Nanobody variants against a transcriptional regulator

A helical tryptophan stood out in the site on this target, a transcriptional regulator, because two loops of the starting nanobody met at it. The site ran from this largely aromatic helical surface onto neighbouring strands. All structures and binding outcomes described here were computed, and none came from an experiment.

Target sequence: MNSHIRYKGYEVAPAAQQLPNGLFAANLTIEKTSANHGQAYSFDALDYFFDEEHALAYAFRWGRMWIDNHQ

Starting nanobody (VHH) sequence: QVQLVESGGGVVQPGRSLRLSCAASGFEFKMHEMGWYRQAPGKQRELVASIEVFDGSEYYADSVKGRFTISRDNSKNTMYLQMNSLKPEDTAVYYCAKKVSLGAGPDKNVWGQGTQVTVSS

The predicted pose of the binder on its target:
């Protein structure tokens, strides 16, 4: 299963967490892929969506923007 | 600690202008959607304008289109609402918000304390 997408030296792992109310929370893990040390950044509940794909797309787009602002 | 502090409210005559400011701290301002809401007495709080984080797309309620302009200055962690051609029906407490929900889920916005805008002759 390939939930990780590479972007500018980072691995970007968006996730959609289904909540009891039926919404999906947009979650995100970003890992810098420098040699032997992964620094991981976790962002929970960036926003909420009616469907899984929108939550994933939002988290991925947000992750790319985060990386662009932290280079 | 997330803090939002509104300013710029006041009492003005119809047809005049006001500029509201929202000073933000305690979070990475540029990475979040922001919006202005207002609440008139006896009414529910309503979204007036918002600005998306990704491309800066702006939303305006129909009642304010063409009169209000939202903007943000990420270098100053500040959002603005320019309110032109003010009408008595614009009278309300105006709140800035760090948006967290798109309206489908529970409202998890973080709110400022609000600033009163009164438009009367």
């Amino acid at each position: 299963m390939n939930s990780h997408i590479r972007y500018k030296g980072y691995e970007v792992a968006p996730a959609a967490q289904q909540l009891p109310n039926g919404l999906f929370a947009a979650n995100l893990t970003i890992e810098k892929t420098s040699a032997n040390h992964g620094q991981a950044y976790s962002f929970d509940a960036l926003d909420y969506f009616f469907d899984e794909e929108h939550a994933l797309a939002y988290a991925f787009r947000w992750g790319r923007m985060w990386i662009d602002n932290h280079q | 600690q997330v803090q939002l502090v509104e300013s710029g409210g006041g009492v003005v005559q119809p047809g005049r202008s006001l500029r509201l400011s929202c000073a933000a701290s305690g979070f990475e301002f540029k990475m979040h959607e922001m919006g202005w809401y207002r609440q008139a007495p006896g009414k529910q709080r309503e979204l007036v304008a918002s600005i998306e984080v990704f491309d800066g797309s702006e939303y305006y309620a129909d009642s304010v289109k063409g009169r209000f302009t939202i903007s943000r200055d990420n270098s100053k962690n500040t959002m603005y609402l320019q309110m032109n051609s003010l009408k008595p029906e614009d009278t309300a407490v105006y709140y800035c918000a760090k948006k967290v929900s798109l309206g489908a889920g529970p409202d998890k916005n973080v709110w400022g304390q609000g600033t009163q805008v009164t438009v009367s002759s």

Numbering is sequential along each chain and follows no antibody scheme. In the starting model, the binder's Met31 in CDR1 and Phe54 in CDR2 both lay against that tryptophan, Trp62, while CDR3 covered the target's strand residues Tyr48 and Phe49. Each trial changed the binder and was compared with the working design, meaning the best variant up to that point.

Trial 1 made the change Lys108Leu in CDR3, where the lysine rested against the target's Tyr48. When it was introduced, predicted binding held steady, and the starting sequence remained the working design. Leucine rested on the same ring, which suggested that the contact depended on the hydrocarbon both side chains offer more than on lysine's charge.

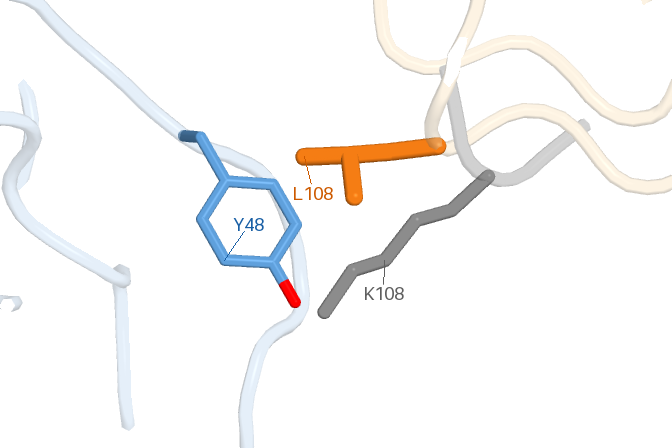
Lys108Leu beside the target's Tyr48, with the old side chain in gray, the new one in orange and the target in blue. These views use one predicted model apiece and draw its polar contacts as dashes; the text goes by what most predictions agree on, which may be fewer bonds.

Trial 2 tested Gly105Leu, at a CDR3 glycine that had no steady contact with the target. Relative to the working design, predicted affinity was raised, and the change was carried forward. The leucine reached the target's Leu23, probably burying a nonpolar patch that glycine, having no side chain, had left open.

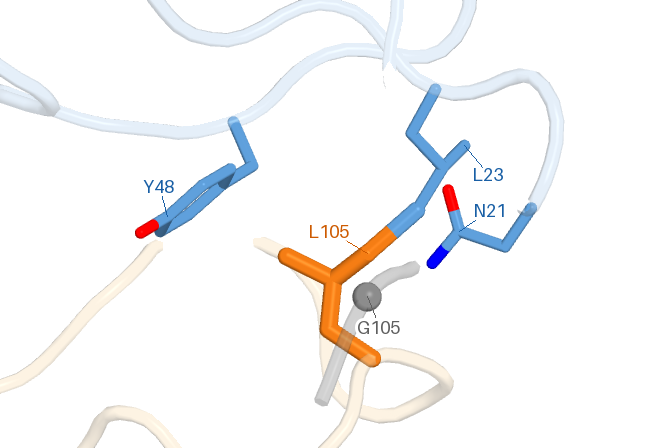
Gly105Leu with the target's Asn21, Leu23 and Tyr48.

Trial 3 paired Lys30Ala in CDR1 with Leu102Asn in CDR3. The lysine had leaned on the target's Asn69, and the leucine on its Tyr48, Phe49 and Phe50. The variant's computed affinity was lower, and it was dropped. Ala30 only grazed the target's Met65, Asn102 only grazed its Asp47, Tyr48 and Phe49, and the binder's Ser101 lost a hydrogen bond to Asp47. A polar amide likely suited the aromatic patch poorly, though the effects of the two changes could not be separated.

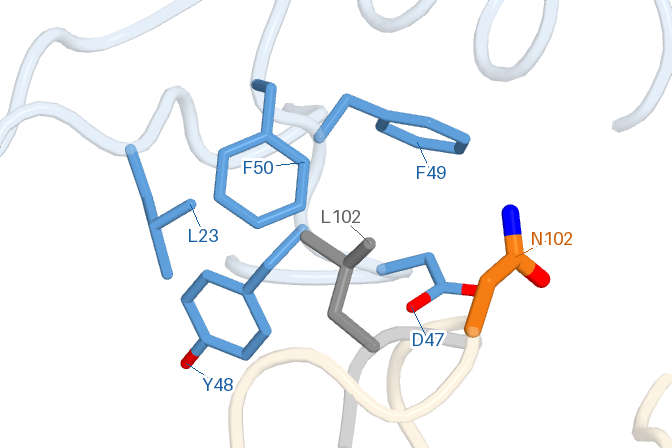
Leu102Asn with the target's Leu23, Asp47, Tyr48, Phe49 and Phe50.

Trial 4 introduced Phe54Asp in CDR2, where the ring sat against the target's Tyr58, Arg61, Trp62 and Met65. With aspartate in place, the binder was predicted to bind far worse, and Phe54 stayed. The modelled complex was too uncertain to read contacts from. Aspartate can pair with arginine, but any attraction to Arg61 apparently could not replace a broad nonpolar contact.

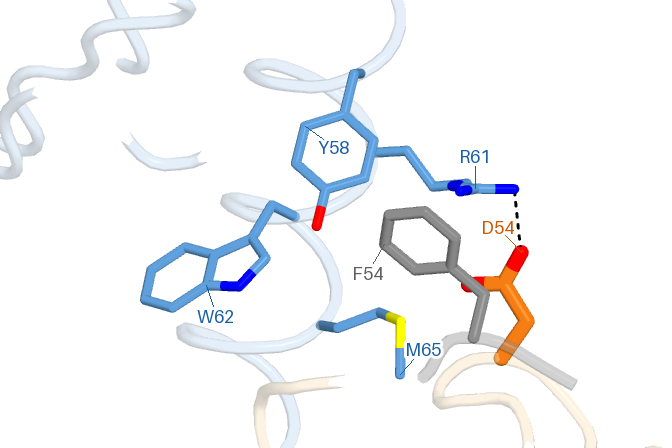
Phe54Asp with the target's Tyr58, Arg61, Trp62 and Met65.

Trial 5 combined His32Phe in CDR1 with Lys108Leu. The histidine had only brushed the target's Trp62, and the lysine lay on its Tyr48. The prediction for this variant was much stronger binding, and both changes entered the working design. Phe32 settled against the target's Leu46 and Trp62, bridging strand and helix, while Leu108 kept the Tyr48 contact. The new hydrophobic bridge was the likelier source of the gain, since Lys108Leu alone had been neutral, although that comparison predated the binder's Leu105.

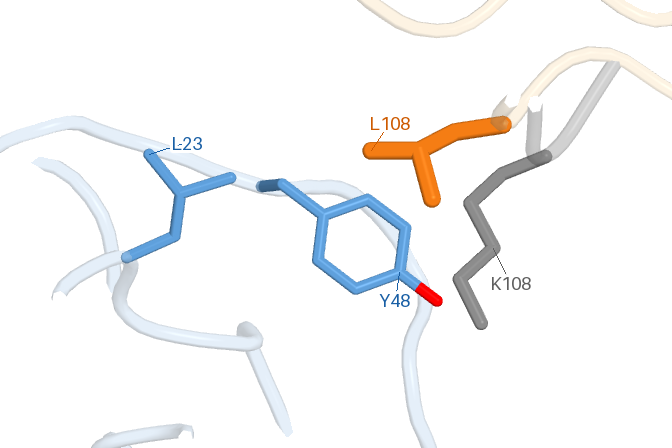
Lys108Leu with the target's Leu23 and Tyr48.

Trial 6 joined Phe54Asp to Ser101Met in CDR3. Phe54 occupied its helical patch, while the serine touched the target's Phe49 and hydrogen-bonded to its Asp47 through both backbone and side chain. The pair was computed to be strongly unfavorable and was discarded. No reliable binding geometry emerged. Phe54Asp had been damaging enough alone that the methionine's share could not be judged here.

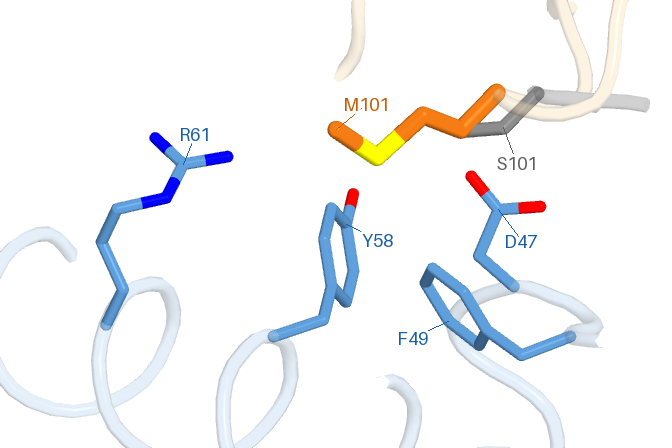
Ser101Met with the target's Asp47, Phe49, Tyr58 and Arg61.

Trial 7 applied Phe54Asp by itself, again removing the ring from the target's Tyr58, Arg61, Trp62 and Met65. When it entered the working design, predicted binding declined steeply, so it was reversed. The binder could not be placed with confidence. The added contacts of its Phe32 seemed unable to make up for the missing ring.

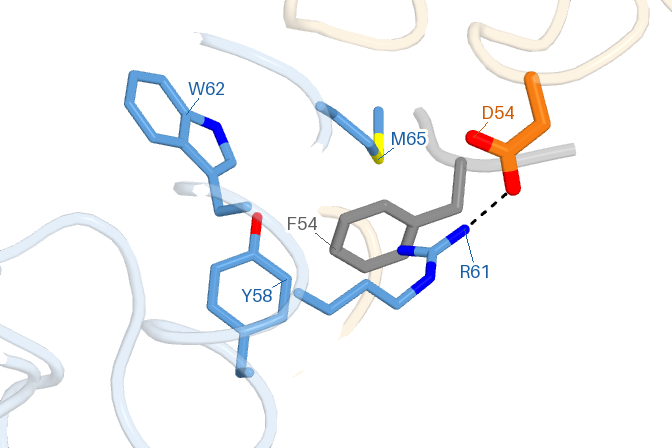
Phe54Asp beside the target's Tyr58, Arg61, Trp62 and Met65.

Trial 8 tested Met31Phe in CDR1. The methionine lay against the target's Trp62, Met65 and Trp66 and made a backbone hydrogen bond to Trp62. Relative to the working design, modelled affinity was greatly lowered, and Met31 was retained. Phenylalanine kept all those contacts and also reached the target's Asn69 and His70, so the contacts did not explain the loss. A rigid ring may have fitted less comfortably than a flexible chain.

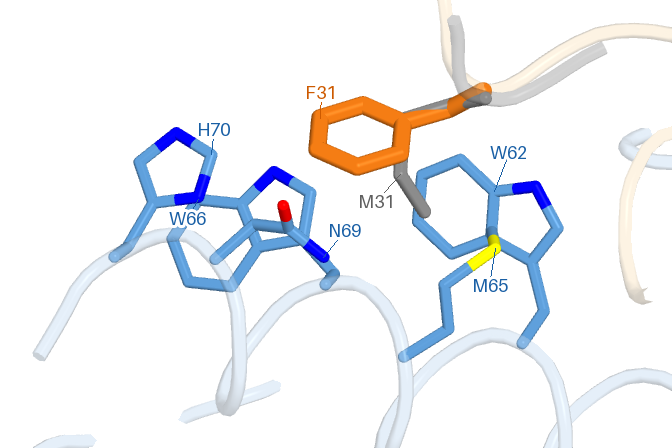
Met31Phe with the target's Trp62, Met65, Trp66, Asn69 and His70.

Trial 9 made the change Lys30Asn, at the lysine resting on the target's Asn69. The variant's predicted affinity was similar, and the working design stood. Asparagine made only glancing contact with the target's Met65 and Asn69. The lysine's contact therefore seemed to matter little, which pointed toward Leu102Asn as the cause in trial 3 without proving it.

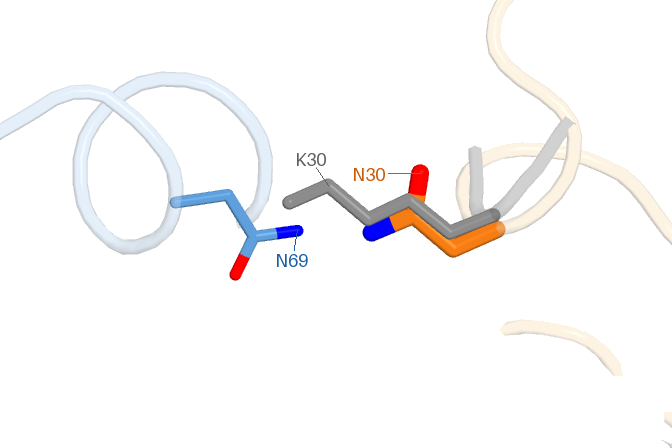
Lys30Asn with the target's Asn69.

Trial 10 introduced Phe54His, exchanging the ring that met the target's Tyr58, Arg61, Trp62 and Met65. With histidine there, the binder was expected to bind much worse, and the change was rejected. The model gave no dependable arrangement of the two proteins. Histidine is aromatic but smaller and more polar, so a ring alone was apparently insufficient.

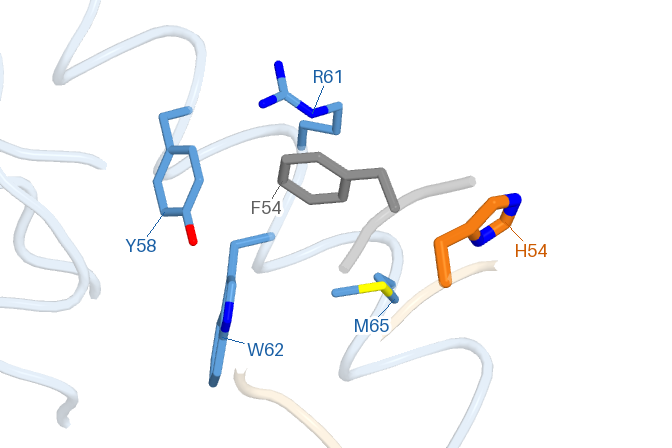
Phe54His with the target's Tyr58, Arg61, Trp62 and Met65.

Trial 11 took Ser101Met on its own, replacing the serine that bonded to the target's Asp47 and touched its Phe49. The forecast for this variant was far weaker binding, and serine stayed. Methionine kept the backbone bond and lay against the target's Phe49 and Tyr58, but the side-chain bond disappeared and the binder's Leu102 lost contact with Phe49. The longer chain probably both sacrificed a polar interaction and disturbed its neighbour.

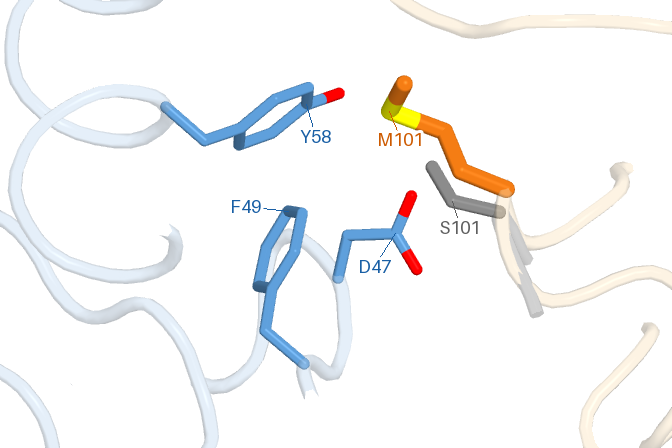
Ser101Met with the target's Asp47, Phe49 and Tyr58.

Trial 12 tested Phe54Val, at the ring covering the target's helical patch around Trp62. The change was predicted to be highly unfavorable and was not kept. The binder's position was left uncertain. Valine is nonpolar but short and branched, which suggested that the patch needed reach and a flat face as well as hydrophobicity.

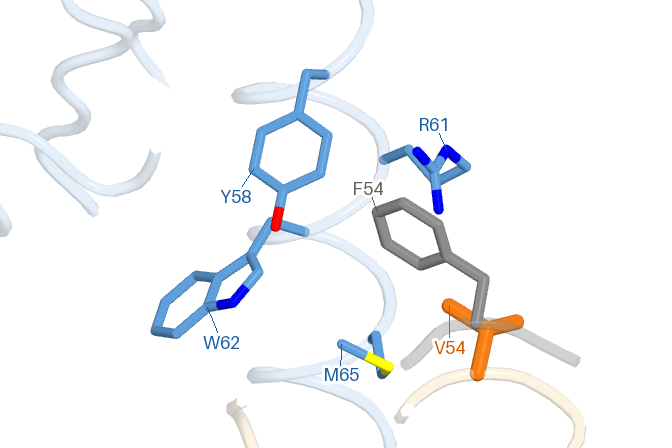
Phe54Val with the target's Tyr58, Arg61, Trp62 and Met65.

Trial 13 combined Phe32Arg with Leu102Ile. The phenylalanine had bridged the target's Leu46 and Trp62, and the leucine had covered its Tyr48, Phe49 and Phe50. When both were introduced, computed binding fell sharply, and neither was kept. The new contacts could not be assigned reliably. A charge in a hydrophobic spot was a plausible cause, but isoleucine's different branching could also have contributed.

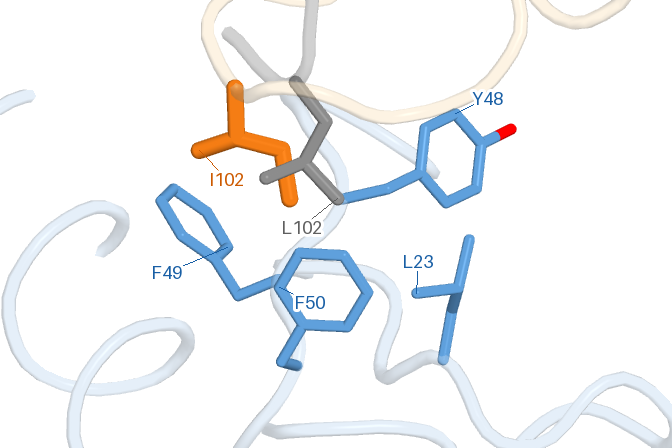
Leu102Ile with the target's Leu23, Tyr48, Phe49 and Phe50.

Trial 14 made the change Phe54Ala, leaving a methyl group where the ring had met the target's Tyr58, Arg61, Trp62 and Met65. Against the working design, predicted affinity was much reduced, and the change was set aside. No trustworthy model of the complex resulted. Because alanine adds neither charge nor bulk, the loss of the ring itself was the simplest explanation.

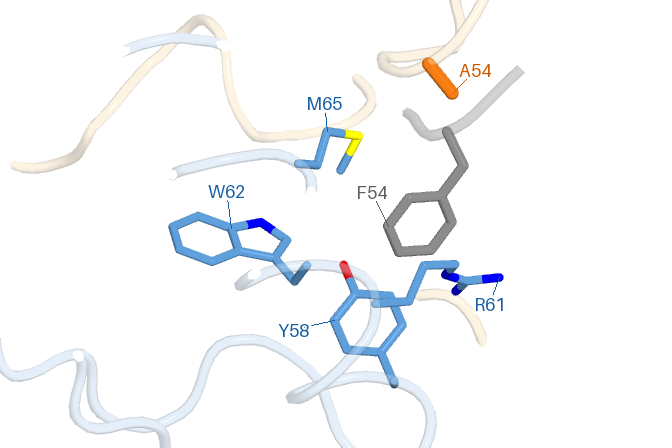
Phe54Ala with the target's Tyr58, Arg61, Trp62 and Met65.

Trial 15 introduced Ser101Val, at the serine that engaged the target's Asp47 and Phe49. This variant's modelled affinity was lower, so the working design was unchanged. Valine preserved the backbone bond to Asp47 and pressed against both residues, but had no hydroxyl to offer the carboxylate. Methionine had lacked one too, which made that hydrogen bond the likely common factor.

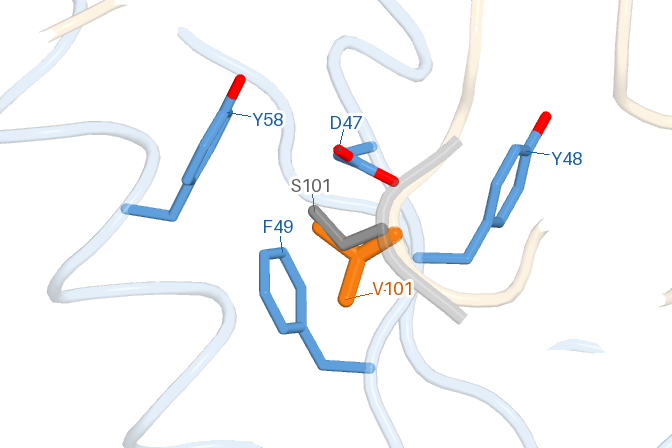
Ser101Val with the target's Asp47, Tyr48, Phe49 and Tyr58.

Trial 16 tested Glu33Asn in CDR1. The glutamate made no consistent target contact in the working design, though in the starting model it had been near the target's Asp47. With asparagine in place, the binder was predicted to bind better, and the change was carried forward. Asn33 only skimmed the target's Asp47 and Tyr58. Such light contact explained little, and relief of repulsion between two negative charges was the more plausible reason.

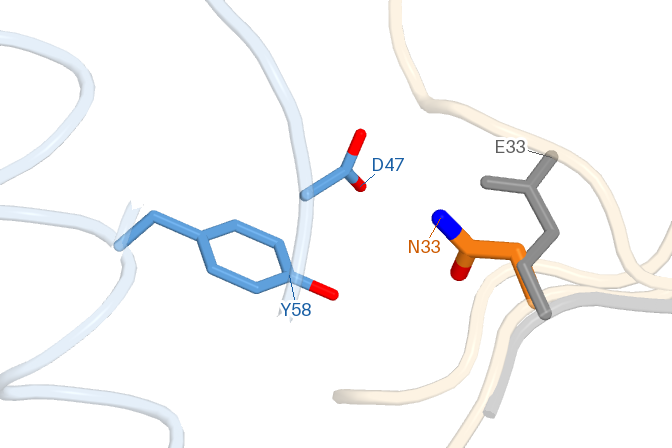
Glu33Asn with the target's Asp47 and Tyr58.

Trial 17 paired Lys30Arg with Met31Tyr. The lysine had touched the target's Asn69, and the methionine its Trp62, Met65 and Trp66. The prediction here was weaker binding, and both changes were dropped. Arg30 scarcely reached Asn69, while Tyr31 kept methionine's contacts and extended to the target's Asn69 and His70. The binder's Glu28 lost its hydrogen bond to His70. The resemblance to Met31Phe suggested crowding by the ring, although a role for the arginine was not excluded.

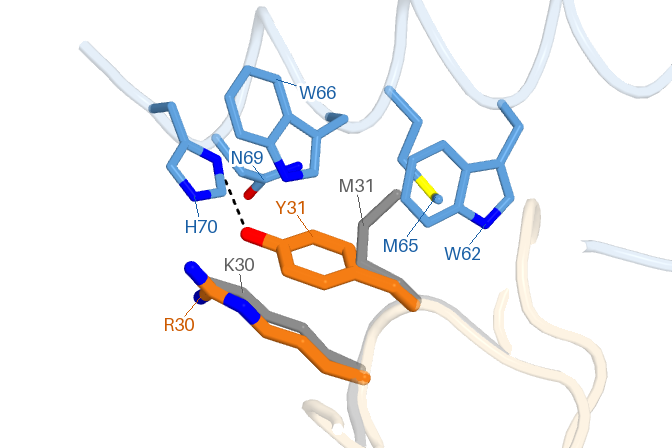
Met31Tyr and Lys30Arg with the target's Trp62, Met65, Trp66, Asn69 and His70.

Trial 18 made the change Phe54Tyr, adding a hydroxyl to the ring that lay on the target's Tyr58, Arg61, Trp62 and Met65. It was computed to be unfavorable, and phenylalanine remained. Tyrosine held on to Arg61 alone. The hydroxyl may have been hard to accommodate, shifting the ring away from its nonpolar partners.

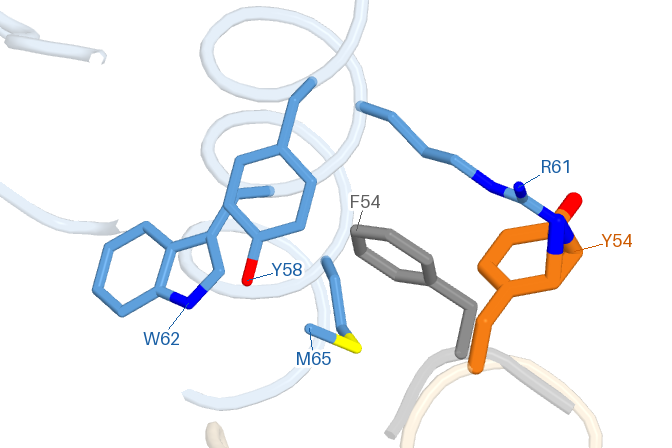
Phe54Tyr with the target's Tyr58, Arg61, Trp62 and Met65.

Trial 19 introduced Glu58Leu in the binder's CDR2, at a glutamate with no lasting target contact. When it was added, predicted binding stayed about level, and it was not adopted. Leucine found no stable partner either, presumably because this position lay outside the interface.

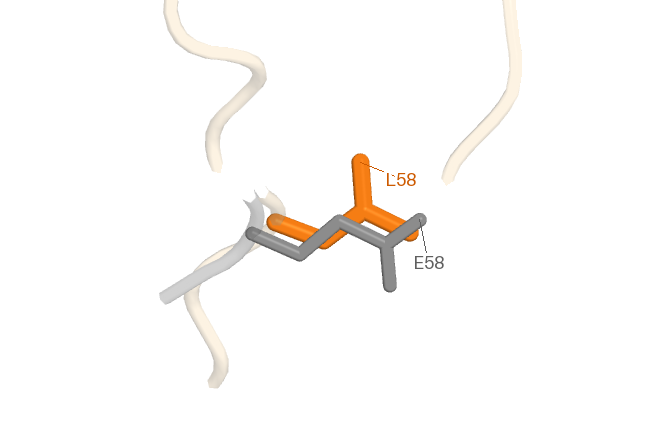
Glu58Leu, with no target residue near enough to be drawn.

The best design overall was the one from trial 16, carrying His32Phe, Glu33Asn, Gly105Leu and Lys108Leu. It was predicted to bind far better than the starting nanobody, and its interface was modelled with confidence.

Final sequence: QVQLVESGGGVVQPGRSLRLSCAASGFEFKMFNMGWYRQAPGKQRELVASIEVFDGSEYYADSVKGRFTISRDNSKNTMYLQMNSLKPEDTAVYYCAKKVSLGALPDLNVWGQGTQVTVSS

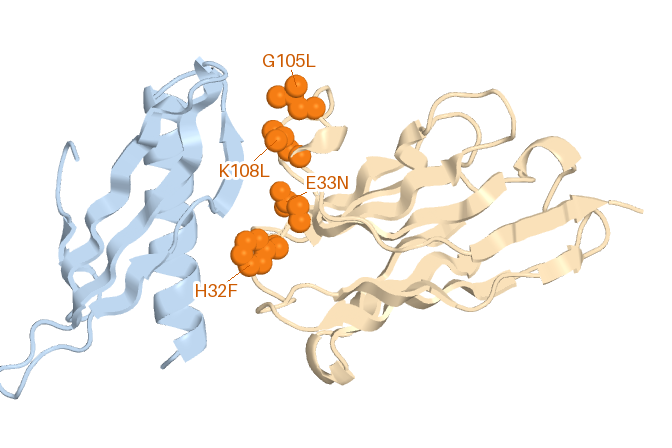
The whole final complex, with the target in pale blue, the binder in pale orange and the side chains that differ from the start as orange spheres.

On the target's helical surface, the predictions favored closely fitted nonpolar side chains around Trp62. The binder's Phe54 was the clearest requirement: aspartate, histidine, valine and alanine all cost a great deal, and even tyrosine fell short. Binder position 31 did best with flexible methionine, although aromatic rings touched more of the target. Phenylalanine was favored at position 32, spanning the target's Leu46 and Trp62, on evidence from paired changes only.

Along the strands, the predictions favored serine at binder position 101, hydrogen-bonded to the target's Asp47, and neutral asparagine over glutamate at position 33. Leucine was preferred at 105, on the target's Leu23, and probably at 102, on its Tyr48, Phe49 and Phe50. Binder positions 30, 58 and 108 tolerated the single changes tried. The changes to avoid, by these predictions, were smaller or more polar residues at 54, rings at 31, loss of the hydroxyl at 101, negative charge near the target's Asp47 and, less certainly, polar or charged side chains at 32 and 102.